Scientist: An arginine projects from a helix at this site on CarH, a transcriptional repressor from Myxococcus xanthus, and the binder facing it is a nanobody.

The target is: MAERTYRINIAAELAGVRVELIRAWERRYGVLTPRRTPAGYRAYTDRDVAVLKQLKRLTDEGVAISEAAKLLPQLMEGLEAEVAGRGASQDARPHAETWRESMLAATQAYDQPRVSDVLDEVLAALPPLKAFDEVLAPLLCDVGERWESGTLTVAQEHLVSQMVRARLVSLLHAAPLGRHRHGVLACFPEEEHEMGLLGAALRLRHLGVRVTLLGQRVPAEDLGRAVLALRPDFVGLSTVASRSAEDFEDTLTRLRQALPRGLPVWVGGAAARSHQAVCERLAVHVFQGEEDWDRLAGT

The starting nanobody is: EVQLVESGGGVVQPGGSLRLSCAASGFTFSSYAMSWVRQAPGKGPEWVSSISGSGGSTYYADSVKGRFTISRDNSKNTLYLQMNSLRPEDTALYYCARDKYSWYRGGMDVSSQGTLVTVSS

The two are predicted to dock like this:
């Protein structure tokens, strides 16, 4: 039976313990024995996170780490019994839908602490990319739709999107830097929506790709200067906002012309799929699905 | 196990209509955007339409705008494509795909086998 695991950066965030401290505790006191993934990275379990939380609590209370480690076996025995009991009493409804419903209700009430608690639960329960794909991205999409229809205010939309953004940035900082191939990621000029770009960056980093994330509102000329300096293997562009065919082609032409002819350029987002013929004429690849990640990563 | 099973294909004259269905199982249907893709004889796959998990946002390829309507019923875990004013160039194998809400975030990852739509006089 496969056990849910986390990379060290996620375990650190879940437990409230800095990565370097986790490594020090593991090395010096042997309190954790994480296994390695097939890719060679350390994998931390829910139990490992619980261990870290207990060590954090005890040391925050003034207990020396050496003494906390001695207390740990007994504390973990009791905690494991409690966790096992909770696991047996699960709700029959899909967890992803329940989490989204809880966060929507909390968002409607401007209940930031409750949104935060549910986000923490999601990230404790799922690997980062699965949490993003099954919970966070669908939530942001639903929130955006409700804002457009008037069933959420702009303030409610901002509350939840800013909290999700903070978690994505933290996950990105916690992800491996990547040493294979180099991608530069940016939004189209005038594009305000960067959440998909952050998700793409996170996914590429987990595939071992080095990512330079330039974000939103980068003029074509400035992107060209950055690319000349960075010499990446590809450029990834994101556009979500609806655009006329004329505006899309004009903008993409300026972007393509600012970039070296032989440099692969990829575009993703809802608007890109709507203008696939323009992309083909300009020798820009439209991102379609899972197979394209392998091409970007060179695998 | 994730499964997507489509139905509703067939032969129709130009100007006619067909409605495709795609039944989903093995995953939280409302969590995922869904897409229709077609592949005409001798050509590569062509994206046709997508719909958000809630159904609140829909997207269409230029070649089908105004003629095709994508929809979903989350209570029945079913995706639909209403195809009107069909043309011979719409002849293709049509399949549905689970979409991770953005092609730059994961894109289409699981697809159905496909149902053939033939538009001929």
């Amino acid at each position: 039976m496969a056990e849910r695991t986390y990379r060290i950066n996620i375990a650190a965030e879940l437990a409230g313990v800095r990565v370097e401290l986790i490594r020090a505790w593991e090395r010096r006191y042997g309190v954790l024995t994480p296994r390695r993934t097939p890719a060679g990275y350390r994998a931390y379990t829910d139990r490992d996170v619980a261990v870290l939380k207990q060590l954090k609590r005890l040391t925050d209370e003034g207990v020396a780490i050496s003494e906390a480690a001695k207390l740990l076996p007994q504390l973990m025995e009791g905690l494991e019994a409690e966790v096992a009991g909770r696991g047996a009493s699960q709700d029959a409804r899909p967890h992803a839908e329940t989490w989204r419903e809880s966060m929507l209700a909390a968002t409607q009430a401007y209940d930031q602490p409750r949104v935060s608690d549910v986000l923490d639960e999601v990230l404790a329960a799922l690997p980062p990319l699965k949490a993003f794909d099954e919970v966070l991205a669908p939530l942001l999409c639903d929130v955006g739709e409700r804002w457009e229809s008037g069933t959420l205010t702009v303030a409610q939309e901002h509350l939840v999107s800013q909290m999700v953004r903070a978690r994505l940035v933290s996950l990105l900082h916690a992800a491996p830097l990547g040493r294979h191939r180099h991608g530069v990621l940016a939004c189209f000029p005038e594009e305000e929506h960067e959440m998909g770009l952050l998700g793409a960056a996170l996914r590429l980093r987990h595939l071992g790709v080095r990512v330079t994330l330039l974000g939103q509102r980068v003029p074509a000329e400035d992107l060209g200067r950055a690319v000349l300096a960075l010499r990446p293997d590809f450029v990834g562009l994101s556009t979500v906002a609806s655009r006329s065919a004329e505006d899309f082609e004009d903008t993409l032409t300026r972007l393509r012309q600012a970039l070296p002819r032989g440099l692969p350029v990829w575009v993703g987002g809802a608007a890109a799929r709507s203008h696939q013929a323009v992309c083909e004429r300009l020798a820009v690849h439209v991102f379609q699905g899972e197979e394209d990640w392998d091409r970007l990563a060179g695998t | 196990e994730v499964q997507l099973v489509e139905s509703g294909g067939g032969v129709v004259q130009p100007g006619g209509s067909l409605r495709l269905s795609c039944a989903a199982s093995g995953f939280t249907f409302s969590s995922y955007a869904m897409s229709w893709v077609r592949q005409a004889p001798g050509k590569g796959p062509e994206w046709v339409s997508s719909i958000s998990g809630s159904g609140g946002s829909t997207y269409y390829a230029d070649s089908v705008k105004g003629r095709f309507t994508i929809s979903r019923d989350n209570s029945k875990n079913t995706l639909y494509l209403q195809m009107n004013s069909l043309r011979p160039e719409d002849t293709a194998l049509y399949y549905c795909a689970r979409d991770k809400y953005s092609w730059y975030r994961g894109g289409m990852d699981v697809s159905s086998q496909g149902t053939l739509v033939t538009v001929s006089s």

Colleague: That is target Arg273. Numbering runs sequentially along each chain, not by an antibody scheme. All structures and outcomes here come from comparing computed models of the interface, not from measurement.

Scientist: The first swap is serine 50 to alanine. Binder Ser50 hydrogen-bonds to target Arg273. Does the mutant retain, exceed or fall short of the starting design's binding?

Colleague: It is predicted to exceed it slightly, and becomes the running best. Ala50 makes no steady contact, while binder Arg105 gains contacts with target Asp133 and Pro138. The serine's hydrogen bond seems dispensable.

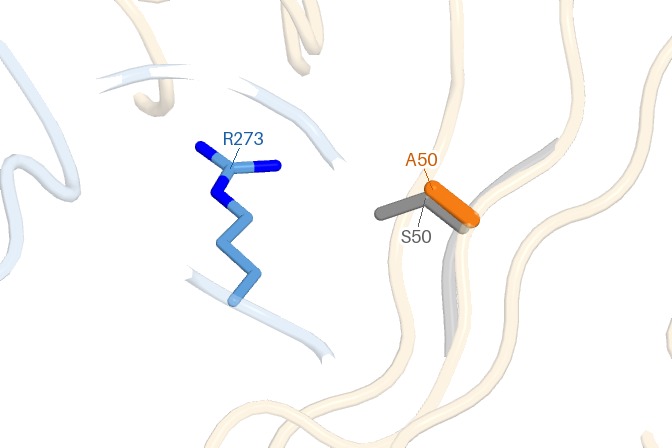
Serine 50 to alanine beside target Arg273, with the old side chain gray, the new one orange and the target blue. These views use one predicted model apiece and draw its polar contacts as dashes; a bond that most other predictions lack is treated as absent in the text.

Scientist: What happens to binding if that contact-free position changes again, alanine 50 to aspartate?

Colleague: Predicted binding stays put, so Ala50 remains. Asp50 forms a salt bridge with target Arg273, but the pose shifts and binder Tyr104 loses target Phe132 and Gly199. Gains and losses may cancel.

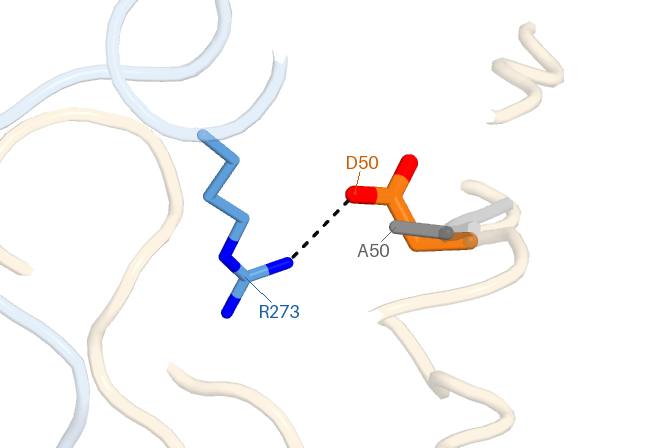
Alanine 50 to aspartate beside target Arg273.

Scientist: Would ordering alanine 50 to tyrosine instead give me a better binder?

Colleague: No, probably a worse one, by the prediction. Tyr50 only grazes target Arg273, and binder Tyr104 loses target Gly199 and Ala200. The ring may be too bulky here.

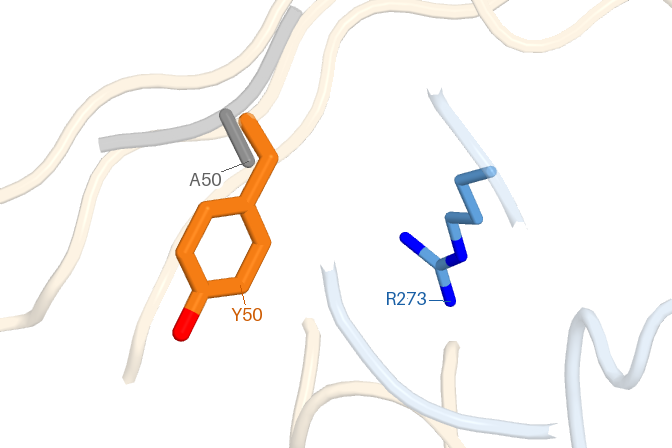
Alanine 50 to tyrosine beside target Arg273.

Scientist: Would alanine 50 to valine bind more weakly than the running best, or more strongly?

Colleague: Slightly more strongly in the model, so Val50 carries forward. The pose shifts, and valine brushes target Ala270 and Arg273. A compact nonpolar group may fill a little space without crowding.

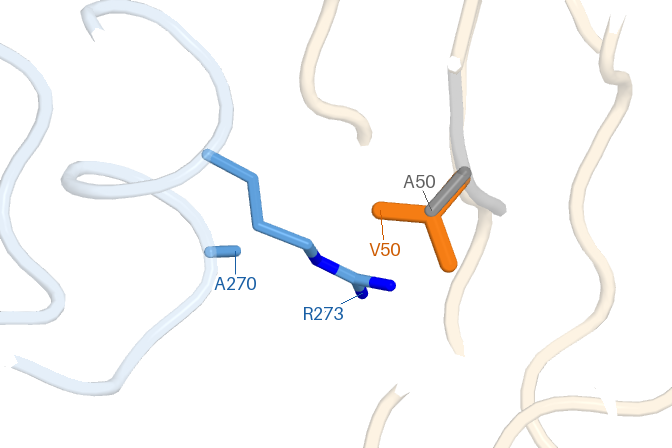
Alanine 50 to valine beside target Ala270 and Arg273.

Scientist: Binder Ser31 hydrogen-bonds to target Arg100 and the Glu134 backbone. Is serine 31 to asparagine tolerated without loss of affinity?

Colleague: Yes, with predicted affinity about unchanged, so the running best keeps Ser31. In a shifted pose, Asn31 holds Arg100 but lets go of Glu134. New contacts with target His275 and Gln276 may compensate.

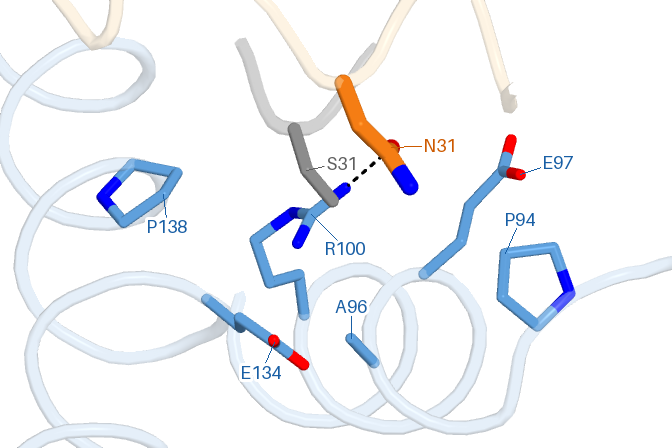
Serine 31 to asparagine near target Glu97, Arg100 and Glu134.

Scientist: Binder Trp47 rests against target Arg273, and binder Ser57 hydrogen-bonds to target Glu145. True or false: tryptophan 47 to tyrosine plus serine 57 to lysine weakens binding.

Colleague: True, predicted binding weakens, and the pair is dropped. Tyr47 contacts target Arg273, Ser274 and Gln276, while Lys57 trades Glu145 for a salt bridge with target Glu148. The pose shifts too. Losing Glu145 could be costly, but neither swap is isolated.

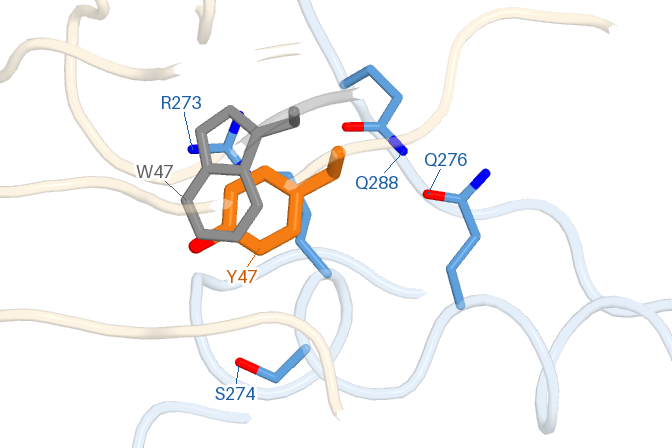
Tryptophan 47 to tyrosine near target Arg273, Ser274 and Gln276.

Scientist: From the same Trp47 and Ser57, take tryptophan 47 to tyrosine, serine 57 to arginine and leucine 93 to methionine. Binder Leu93 has no steady target contact. Does this mutant match, exceed or fall short of the running best?

Colleague: It probably falls short in the prediction, and is set aside. Tyr47 still meets Arg273, and Met93 stays off the target. Arg57 pairs with target Glu148 and touches Glu145 without hydrogen bonding. The pose shifts, bringing the binder's N-terminal region against target Arg18, Leu21 and Arg28, so blame is hard to assign.

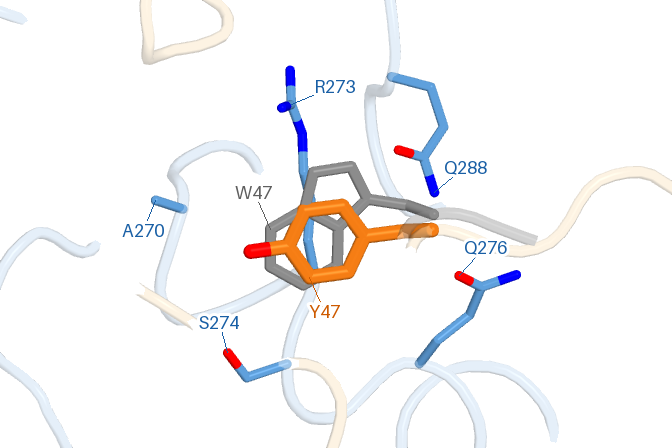
Tryptophan 47 to tyrosine near target Ala270, Arg273 and Ser274, with the old binder laid onto the new pose.

Scientist: Binder Trp47 lies against target Arg273, Val50 brushes it, and binder Ser54 hydrogen-bonds to target Glu145. What happens with tryptophan 47 to tyrosine, valine 50 to aspartate and serine 54 to lysine together?

Colleague: Predicted binding rises sharply, making this the running best. Tyr47 lies against target Arg273 and Ser274, Asp50 forms a salt bridge with Arg273, and Lys54 touches target Asp142. Binder Ser102 also gains target Glu290 and Trp293. Perhaps the smaller ring lets the charge pair settle, but no single swap can take the credit.

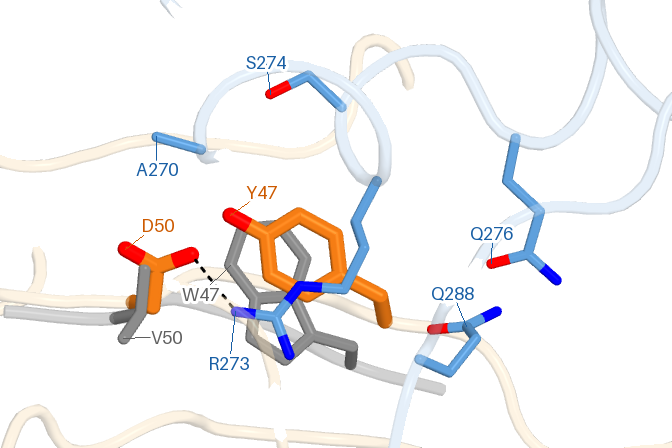
Tryptophan 47 to tyrosine and valine 50 to aspartate near target Ala270, Arg273 and Ser274.

Scientist: Binder Tyr59 hydrogen-bonds to the target's Val240 backbone and sits against its Ala270 and Ala271. Would ordering tyrosine 59 to tryptophan give me a better binder?

Colleague: No, a far worse one is predicted, so Tyr59 stays. The mutant cannot be placed reliably on the target, leaving its contacts unknown. Tryptophan is larger and lacks the hydroxyl, and either could matter.

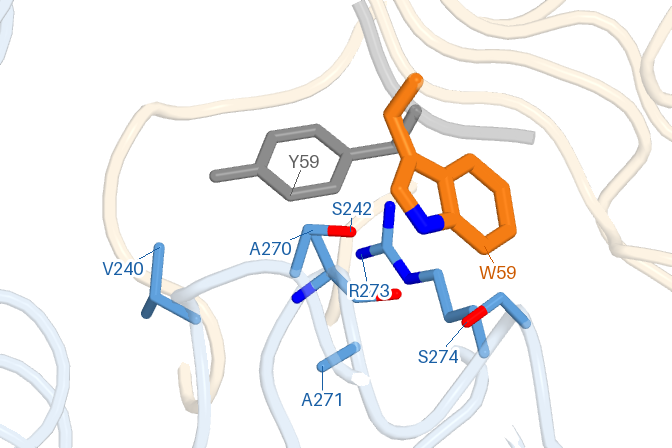
Tyrosine 59 to tryptophan near target Val240, Ala270 and Ala271.

Scientist: Binder Tyr47 and Asp50 hold target Arg273, and binder Lys54 touches target Asp142. Would tyrosine 47 to tryptophan, aspartate 50 to glutamate and lysine 54 to serine make binding weaker or stronger?

Colleague: Far weaker, as modelled, and the running best stands. Trp47 touches Arg273, Glu50 keeps the salt bridge, and Ser54 regains target Glu145. However, binder Tyr59 loses target Val240 and Ala271. The longer acid and larger ring may displace it, though the swaps cannot be separated.

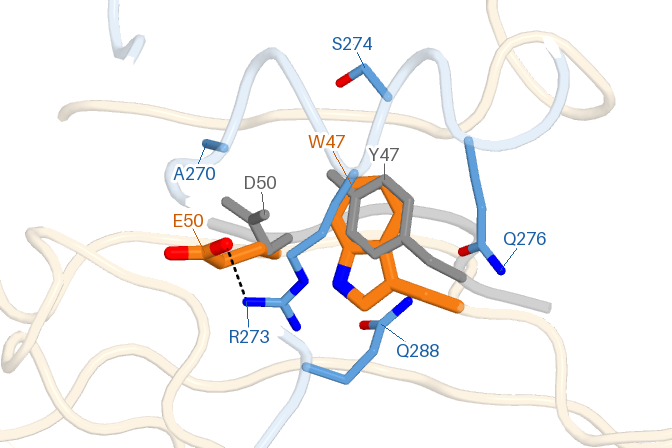
Tyrosine 47 to tryptophan and aspartate 50 to glutamate near target Arg273 and Ser274.

Scientist: Consider proline 45 to leucine, serine 57 to lysine and serine 102 to tyrosine. Pro45 skims target Gln276, Ser57 bonds to target Glu145, and Ser102 contacts target Phe287, Glu290 and Trp293. Is that combination tolerated?

Colleague: No, much predicted affinity is lost, so none carries forward. Leu45 makes only glancing contact, Tyr102 adds a hydrogen bond to target Arg203, and Lys57 again leaves Glu145 for Glu148. Binder Gly56 and Tyr59 lose their bonds to target Glu145 and Val240, which may outweigh the gains.

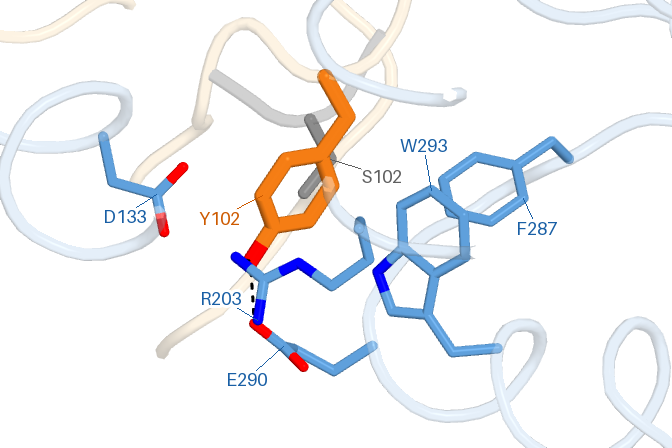
Serine 102 to tyrosine near target Arg203, Phe287, Glu290 and Trp293.

Scientist: Binder Ser31 now bonds only to target Arg100. True or false: serine 31 to asparagine weakens this running best.

Colleague: False, predicted binding strengthens slightly, and Asn31 is kept. It makes the same bond, so local contacts don't explain the gain. Elsewhere, binder Tyr47 gains target Gln276, while binder Lys54 loses target Asp142. This swap was neutral earlier, so its effect may depend on the surrounding design.

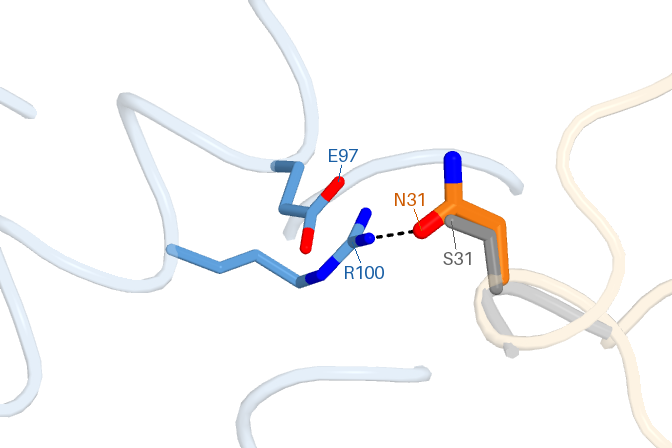
Serine 31 to asparagine beside target Glu97 and Arg100.

Scientist: Binder Arg105 leans on target Ala270. Does arginine 105 to methionine retain, exceed or fall short of the running best's binding?

Colleague: It is expected to retain it, and Arg105 stays. Met105 touches Ala270 too, suggesting that the long side chain matters more than its charge.

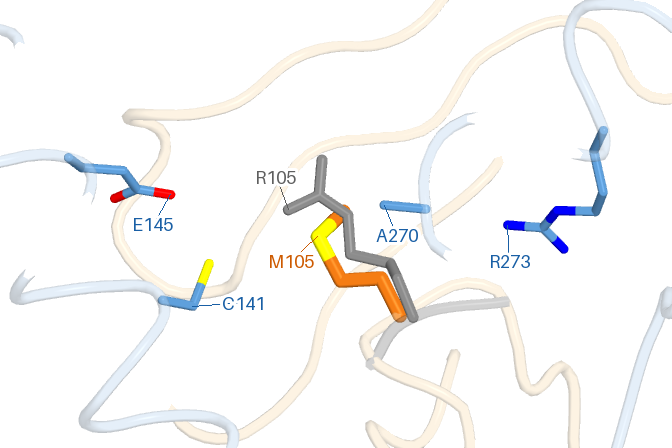
Arginine 105 to methionine near target Cys141, Glu145, Ala270 and Arg273.

Scientist: Binder Ser102 now hydrogen-bonds to target Arg203 and Glu290 and nestles against Trp293. What happens with serine 102 to asparagine?

Colleague: Predicted binding drops steeply. Asn102 keeps the same partners, so those contacts don't explain it. Farther away, binder Pro45 loses target Gln276, and binder Asp62 loses packing against target Ala245 and His275. There may be little room for anything larger than serine.

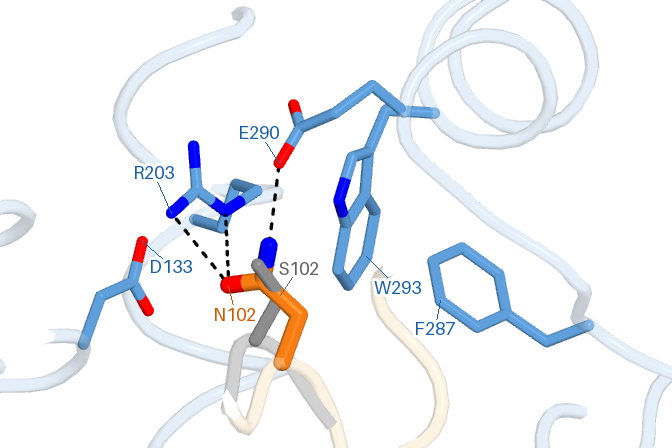
Serine 102 to asparagine near target Arg203, Glu290 and Trp293.

Scientist: Which design is best overall?

Colleague: The one carrying serine 31 to asparagine, tryptophan 47 to tyrosine, serine 50 to aspartate and serine 54 to lysine. It is predicted to bind far better than the start, with a confidently modelled interface.

Its sequence is: EVQLVESGGGVVQPGGSLRLSCAASGFTFSNYAMSWVRQAPGKGPEYVSDISGKGGSTYYADSVKGRFTISRDNSKNTLYLQMNSLRPEDTALYYCARDKYSWYRGGMDVSSQGTLVTVSS

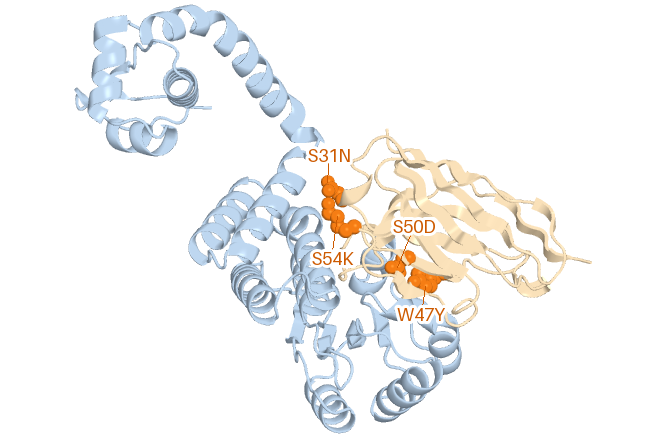
The final complex, with the target pale blue, the binder pale orange and side chains that differ from the start as orange spheres.

Scientist: So what does this target want from a binder?

Colleague: The predictions favor binder Tyr47 and Asp50 around target Arg273, introduced together with Lys54, while binder Asp99 supplies another salt bridge. They favor small hydroxyl side chains at binder 52 and 57 facing target Glu145, and at 102 facing target Arg203 and Glu290. Binder Tyr59 suits the target's Val240 backbone, and Asn31 offers a slight edge.

The binder's aromatic Tyr101, Trp103 and Tyr104 cover a largely nonpolar surface, and its Lys100 pairs with target Asp133 and Glu290, though no swap tests these. Position 105 accepts methionine.

The predictions disfavor tryptophan at 59, asparagine at 102, probably tyrosine at 50, and the combinations with long basic residues at 57. A new salt bridge alone is no assurance of improvement, because the rest of the interface has to fit around it.